Researcher: The target is the putative ComF operon protein from Carboxydothermus.

Target sequence: MPVLRNYTEEVVDEILQEILPTQDVCKCERCLLDIKAIALNQLPPKYVVTDKGEVITRLNFTKIADRTEVLTAVLRAIDKVKKNPSH

Starting minibinder: SIRKILIRIFNEFLKEHGSKLSDEGKFLAKIVYRIAEKGKNSFKMDQLILQLILKIAKLVSPELAKELMKKIKEALSKEYSKEVVEALFNQ

Backbone model:
């Protein structure tokens, strides 16, 4: 069954999982959603249709946001929420 | 370890070029050290550290980023296989 996915959102989630434990920022649900929203608003979306559970790789796209640019956007978002928590 | 080599070379880069960093470069440099200290010991974390280090160098100049990349590749090649070095830069 096909599903619509935003690959940029999935990369943001992956990077957050990796780096969030190293960051001194509130990790409540509201703050995490705010971090994600701030990061996503600085990045182009990449909508794709796949079968459910299909693995997306960087080679599956003609154009995606550079992983370094996603990392930078996430770090800026964490810094903003660290200074002004949403809770 | 890969992380030790990355941080040693980044320290040398900052000693020579640290005065040229923008506010963004300084912010990212602090994050490099935090991630290196507190990040889990994994290849993916080492890839993230490399990506940040090269981004910081590129913010100073593309030429310095290319020089830094060469230094890192040379240092890593002395201790790690070609496949490991290529994998580190590929993602």
């Amino acid at each position: 069954m096909p599903v619509l996915r935003n690959y940029t959102e999935e990369v943001v989630d992956e990077i957050l999982q990796e780096i969030l434990p190293t960051q001194d920022v509130c990790k409540c649900e509201r703050c995490l959603l705010d971090i994600k929203a701030i990061a996503l608003n600085q990045l182009p979306p990449k909508y794709v249709v796949t079968d459910k559970g299909e693995v997306i790789t960087r080679l599956n796209f003609t154009k995606i946001a550079d992983r370094t640019e996603v990392l930078t956007a996430v770090l800026r978002a964490i810094d903003k929420v660290k200074k002004n928590p949403s809770h | 370890s890969i992380r030790k080599i990355l941080i040693r070379i980044f320290n040398e880069f900052l000693k020579e070029h640290g005065s040229k960093l923008s506010d963004e470069g300084k912010f990212l440099a602090k994050i490099v050290y935090r991630i290196a200290e507190k990040g889990k010991n994994s290849f993916k974390m080492d890839q993230l550290i490399l990506q940040l280090i090269l981004k910081i160098a590129k913010l100073v100049s593309p030429e310095l980023a290319k020089e830094l990349m060469k230094k890192i590749k040379e240092a890593l090649s002395k201790e790690y296989s070609k496949e490991v070095v290529e994998a580190l830069f590929n993602q």

Modeller: All structures, and every judgement that a mutation raises, lowers or preserves binding, are computed rather than measured.

Researcher: Does E24Q+K40I+M45Q in the binder favour or disfavour binding?

Modeller: It is predicted to do neither, so the starting design remains the parent. Binder Glu24 in helix 2 and Lys40 in a loop give up their salt bridges to target Arg76 and Glu18, respectively. In exchange, Ile40 meets target Thr22, and Gln45 in helix 3 hydrogen-bonds to the backbone of target Glu18, a residue methionine only grazed. The pose shifts, taking binder Phe27 and Leu52 off target Leu75. Gains and losses may cancel.

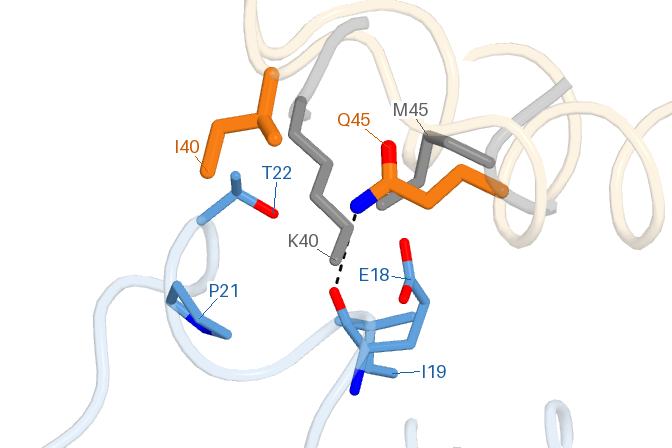
M45Q and K40I beside target Glu18, Ile19, Pro21 and Thr22, with old side chains gray, new ones orange and target residues blue. Only one of the repeated predictions is pictured each time, with dashes for its possible hydrogen bonds; the text follows the consensus of the predictions, so the two can differ.

Researcher: How would you categorise E24H+F27N+R34L?

Modeller: Strongly affinity-reducing in the prediction. In the parent's helix 2, Glu24 pairs with target Arg76, Phe27 covers target Leu75 and Asp79, and Arg34 hydrogen-bonds to the backbone of target Thr22. The variant cannot be placed reliably. Losing the aromatic cover may matter, but no mutation can be singled out.

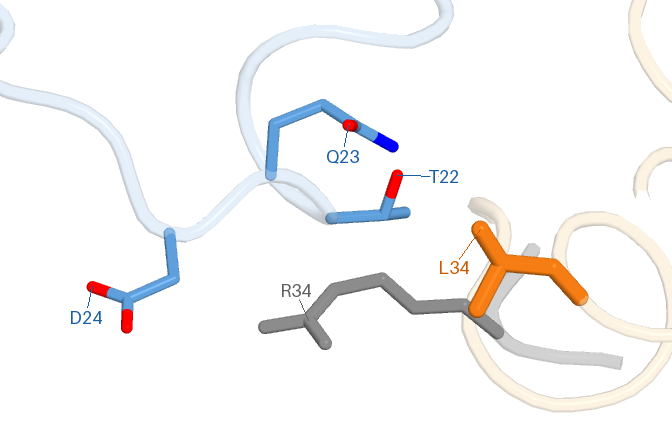
R34L near target Thr22, Gln23 and Asp24.

Researcher: Good or bad for binding: K40L+M45N+Q51E?

Modeller: Very bad, as modelled, with no trustworthy pose. The binder loses the lysine that pairs with target Glu18, and Met45 becomes shorter and polar. Gln51 in helix 3, which skims target Arg67, Thr68 and Leu71, becomes charged. Any of these could contribute.

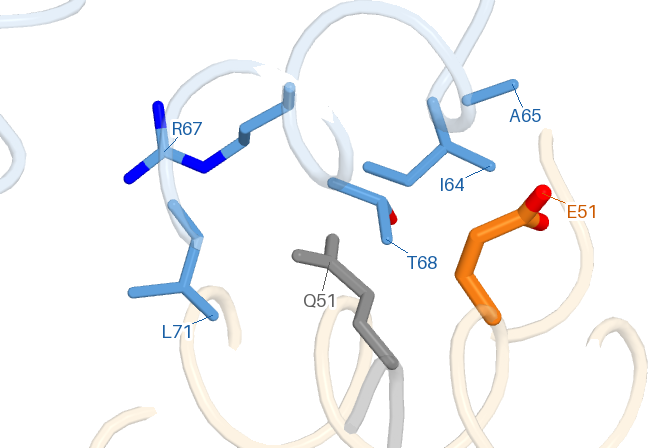
Q51E near target Ile64, Arg67, Thr68 and Leu71.

Researcher: Can Q91E be regarded as beneficial for engaging the target?

Modeller: No, it is predicted to be inconsequential. The binder's last residue only brushes target Arg67 as glutamine and finds no lasting partner as glutamate, despite the complementary charge. The parent is still the starting design.

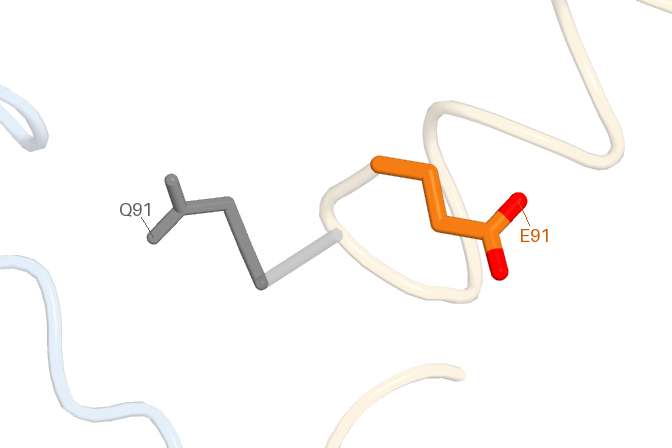
Q91E, with the old binder laid onto the new pose and no target residue close enough to draw.

Researcher: Does L48F favour or disfavour binding?

Modeller: It greatly favours predicted binding, and this variant becomes the parent. Leu48 in binder helix 3 reaches only target Leu71, whereas phenylalanine spans target Ile15, Glu18, Ile19 and Leu71. The broad ring probably fills a largely hydrophobic patch between target helices that leucine leaves partly uncovered. Binder Leu28 also settles against target Thr72, and binder Gln51 against target Thr68 and Leu71.

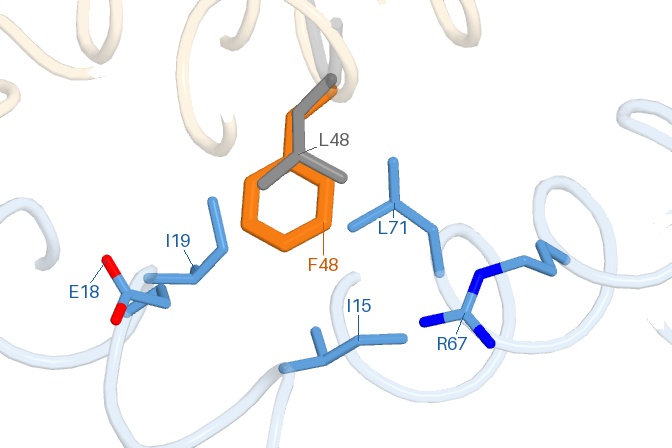
L48F among target Ile15, Glu18, Ile19, Arg67 and Leu71.

Researcher: Is I31Q+Q51L+Q91N affinity-enhancing, affinity-reducing or affinity-neutral?

Modeller: Affinity-enhancing, by prediction, so all three mutations pass into the parent. Gln31 in helix 2 keeps isoleucine's contact with target Leu75 and adds a hydrogen bond to target Gln23. Leu51 rests against target Arg67, where glutamine met target Ile64, Thr68 and Leu71. Asn91 retains a backbone hydrogen bond with target Arg58 but lets go of target Arg67. Binder Arg34 loses its hydrogen bond to target Thr22 and nears the like-charged target Lys82. The new bond from Gln31 is a plausible benefit, though this variant does not isolate it.

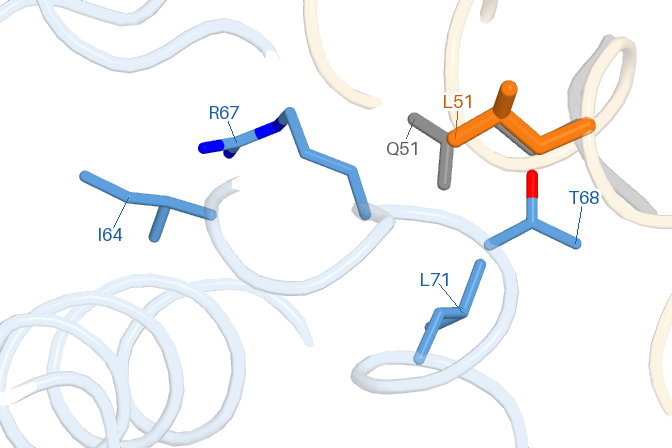
Q51L beside target Ile64, Arg67, Thr68 and Leu71.

Researcher: Is N91A good or bad for binding?

Modeller: Neither, as computed, and the parent stays. The binder's terminus loses its backbone hydrogen bond with target Arg58 and just grazes target Arg67, which suggests that bond is worth little.

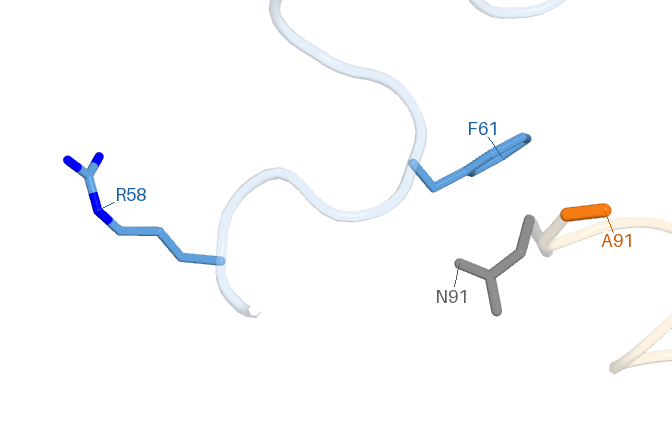
N91A near target Arg58 and Phe61.

Researcher: Is Q31F beneficial for engagement of the target?

Modeller: No, it is predicted to be detrimental. Phenylalanine still lies against target Gln23 and Leu75, but cannot make glutamine's hydrogen bond to the former. This spot seems to suit a slender side chain with a polar tip better than a bulky ring.

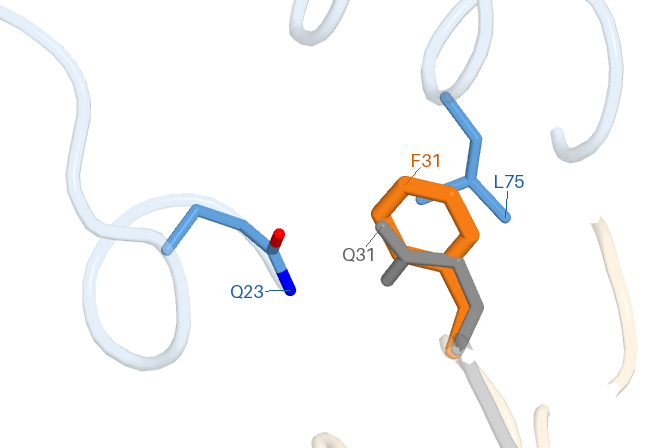
Q31F beside target Gln23 and Leu75.

Researcher: Would L28E+L51P+N91M favour or disfavour binding?

Modeller: It disfavours modelled binding. Glu28 in helix 2 still meets target Thr72, but Pro51 leaves target Arg67 and only skims target Thr68, and Met91 loses the backbone bond with target Arg58. The salt bridges from binder Glu24 and Lys40 also disappear. Proline lacks a backbone amide hydrogen and may distort helix 3, though its share of the loss is unknown.

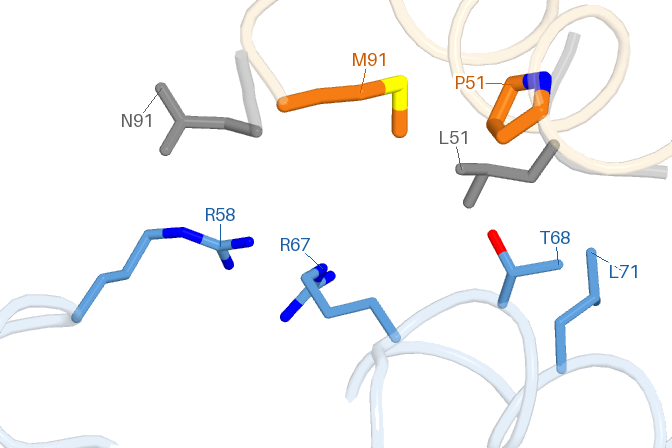
N91M and L51P with target Arg58, Arg67, Thr68 and Leu71.

Researcher: Which category fits L28R+M45E+F48H?

Modeller: It is predicted to be sharply affinity-reducing, and no dependable pose emerges. In the parent, Leu28 touches target Thr72, Met45 lies over target Glu18 and Ile19, and Phe48 covers the hydrophobic patch. Making all three polar probably weakens that packing, and Glu45 might repel target Glu18, but the effects cannot be separated.

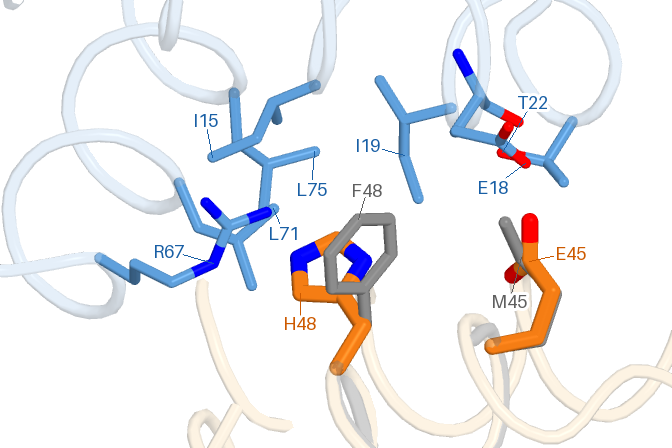
F48H and M45E, with the variant laid onto the earlier design's pose, near target Ile15, Glu18, Ile19 and Leu71.

Researcher: Good or bad for binding: L52I?

Modeller: Neither good nor bad in the prediction, so leucine stays. This helix 3 residue keeps its contact with target Leu71 but loses target Leu75. A similarly sized aliphatic side chain appears sufficient.

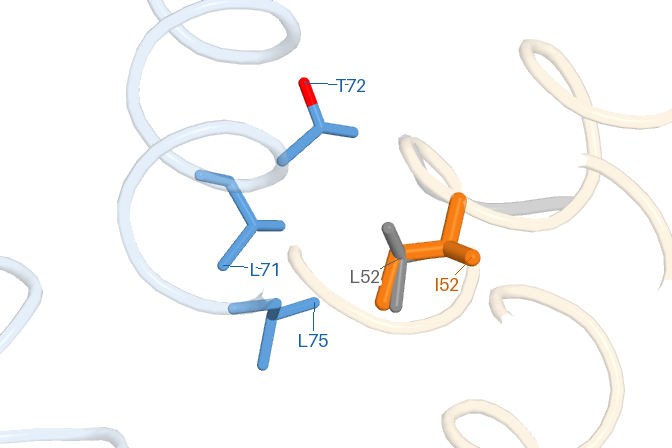
L52I beside target Leu71, Thr72 and Leu75.

Researcher: Can N91Q be considered beneficial?

Modeller: No, it is expected to be inconsequential and is not kept. The backbone hydrogen bond with target Arg58 persists, and lengthening the amide side chain adds no contact.

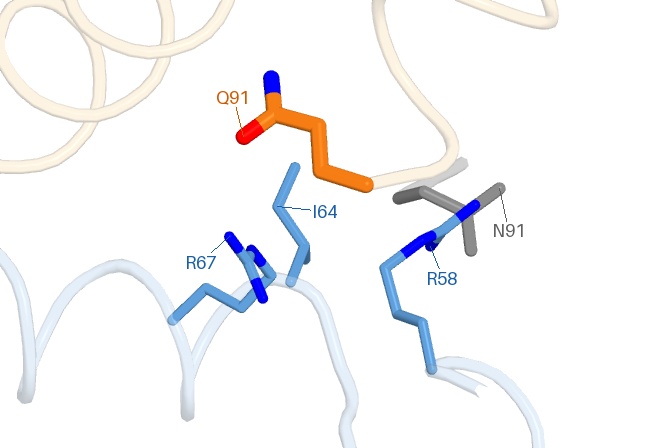
N91Q near target Arg58, Ile64 and Arg67.

Researcher: Does Q31K+K38T+F48Y favour or disfavour binding?

Modeller: It does neither, as modelled, so the parent stands. Lys31 preserves the hydrogen bond to target Gln23 and the contact with target Leu75. Thr38 in helix 2 meets target Thr22, as lysine does. Tyr48 covers the same patch as phenylalanine and adds a hydrogen bond to target Glu18, while binder Arg34 regains its bond to the backbone of target Thr22. The extra bonds may merely repay the cost of removing water from polar groups.

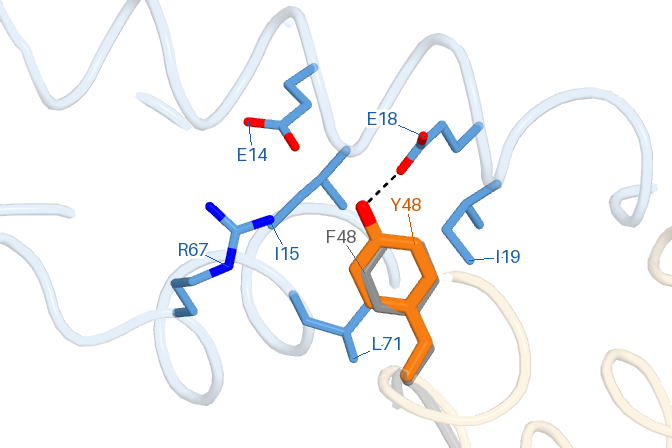
F48Y among target Glu14, Ile15, Glu18, Ile19, Arg67 and Leu71.

Researcher: How would you classify L51M?

Modeller: Affinity-neutral, by prediction, and leucine is retained. Methionine keeps the contact with target Arg67 and extends to target Thr68 and Leu71. The contacts do not explain why this wider reach brings no gain.

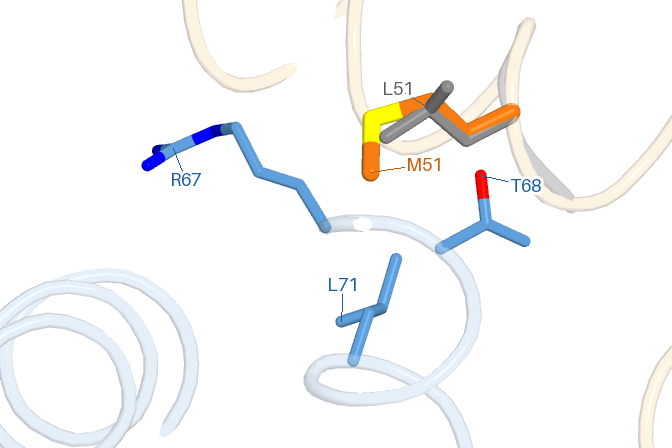
L51M beside target Arg67, Thr68 and Leu71.

Researcher: Is L52Y good or bad for binding?

Modeller: Very bad, as computed. Tyrosine keeps leucine's contacts with target Leu71 and Leu75 and even hydrogen-bonds to target Thr72. Elsewhere, though, binder Leu28 leaves that threonine, binder Lys40 loses its salt bridge to target Glu18, and binder Phe48 loses target Ile19. The ring is probably too large here and pushes other parts of the interface apart.

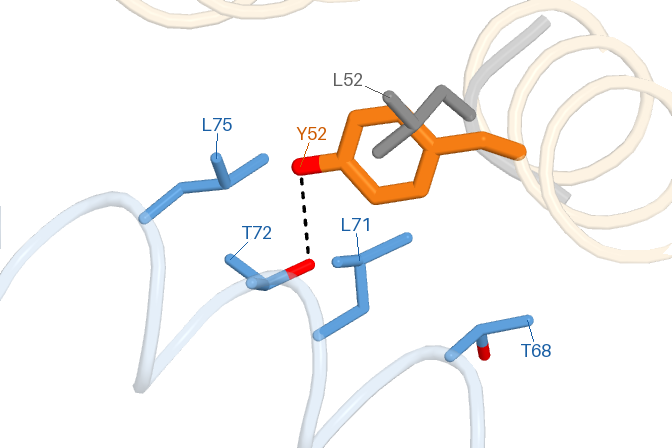
L52Y beside target Thr68, Leu71, Thr72 and Leu75.

Researcher: Can F27W+I35F+K38L be regarded as beneficial for engagement?

Modeller: No, these helix 2 mutations are predicted to be inconsequential together. Trp27 covers target Leu75, Arg76 and Asp79 as phenylalanine does, and Leu38 still meets target Thr22. Phe35 keeps isoleucine's contact with target Ile19 and adds target Thr22, Leu71 and Leu75. Binder Ser42 gains a hydrogen bond to target Glu18, while binder Leu28 loses target Thr72. There seems to be room for this bulk, but no net reward.

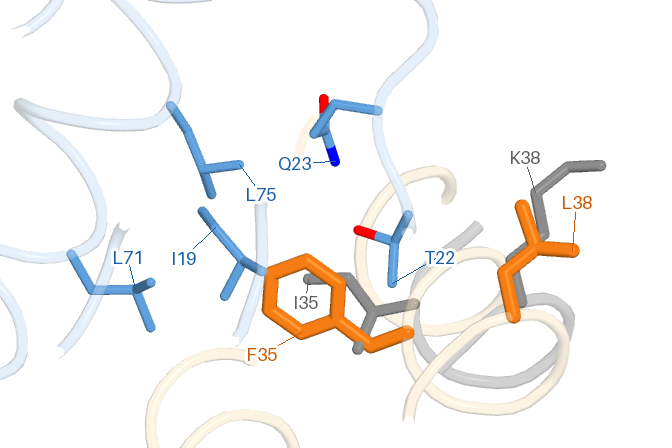
I35F and K38L with target Ile19, Thr22, Gln23, Leu71 and Leu75.

Researcher: Which design is best overall?

Modeller: The one carrying I31Q+L48F+Q51L+Q91N. It is predicted to bind far better than the starting design, with a confidently modelled interface.

Final sequence: SIRKILIRIFNEFLKEHGSKLSDEGKFLAKQVYRIAEKGKNSFKMDQFILLLILKIAKLVSPELAKELMKKIKEALSKEYSKEVVEALFNN

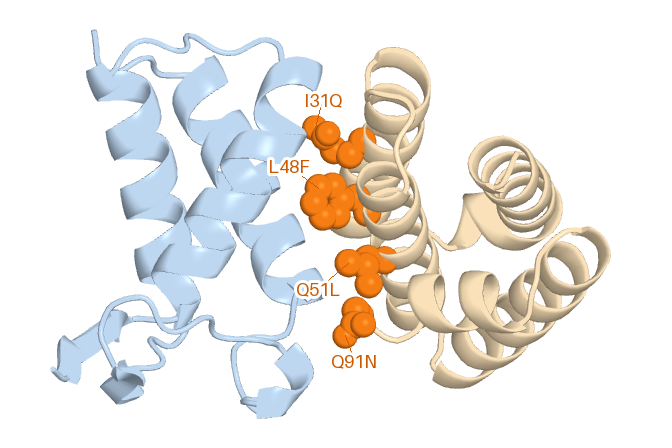
The whole final complex, with the target pale blue, the binder pale orange and side chains that differ from the start as orange spheres.

Researcher: What does this target want from a binder?

Modeller: The predictions favour hydrophobic cover from binder helices 2 and 3 over target Ile15, Ile19, Leu71 and Leu75. The clearest preference is for an aromatic ring at binder position 48: phenylalanine gives the large gain, and tyrosine appears tolerated. Position 52 suits leucine or isoleucine, and binder Phe27, Leu28, Ile35 and Met45 complete the packing. Position 31 seems to prefer a side chain that can hydrogen-bond to target Gln23 while touching target Leu75.

Around this core, binder Glu24, Lys40, Lys44 and Lys55 pair with target Arg76, Glu18, Glu14 and Glu69, respectively, though their individual worth is untested. Binder position 51 accepts leucine or methionine, and position 91 matters little. The predictions argue against tyrosine at 52 and phenylalanine at 31. Less certainly, since the mutations come in groups, they also discourage proline in helix 3 and making several packing residues polar at once.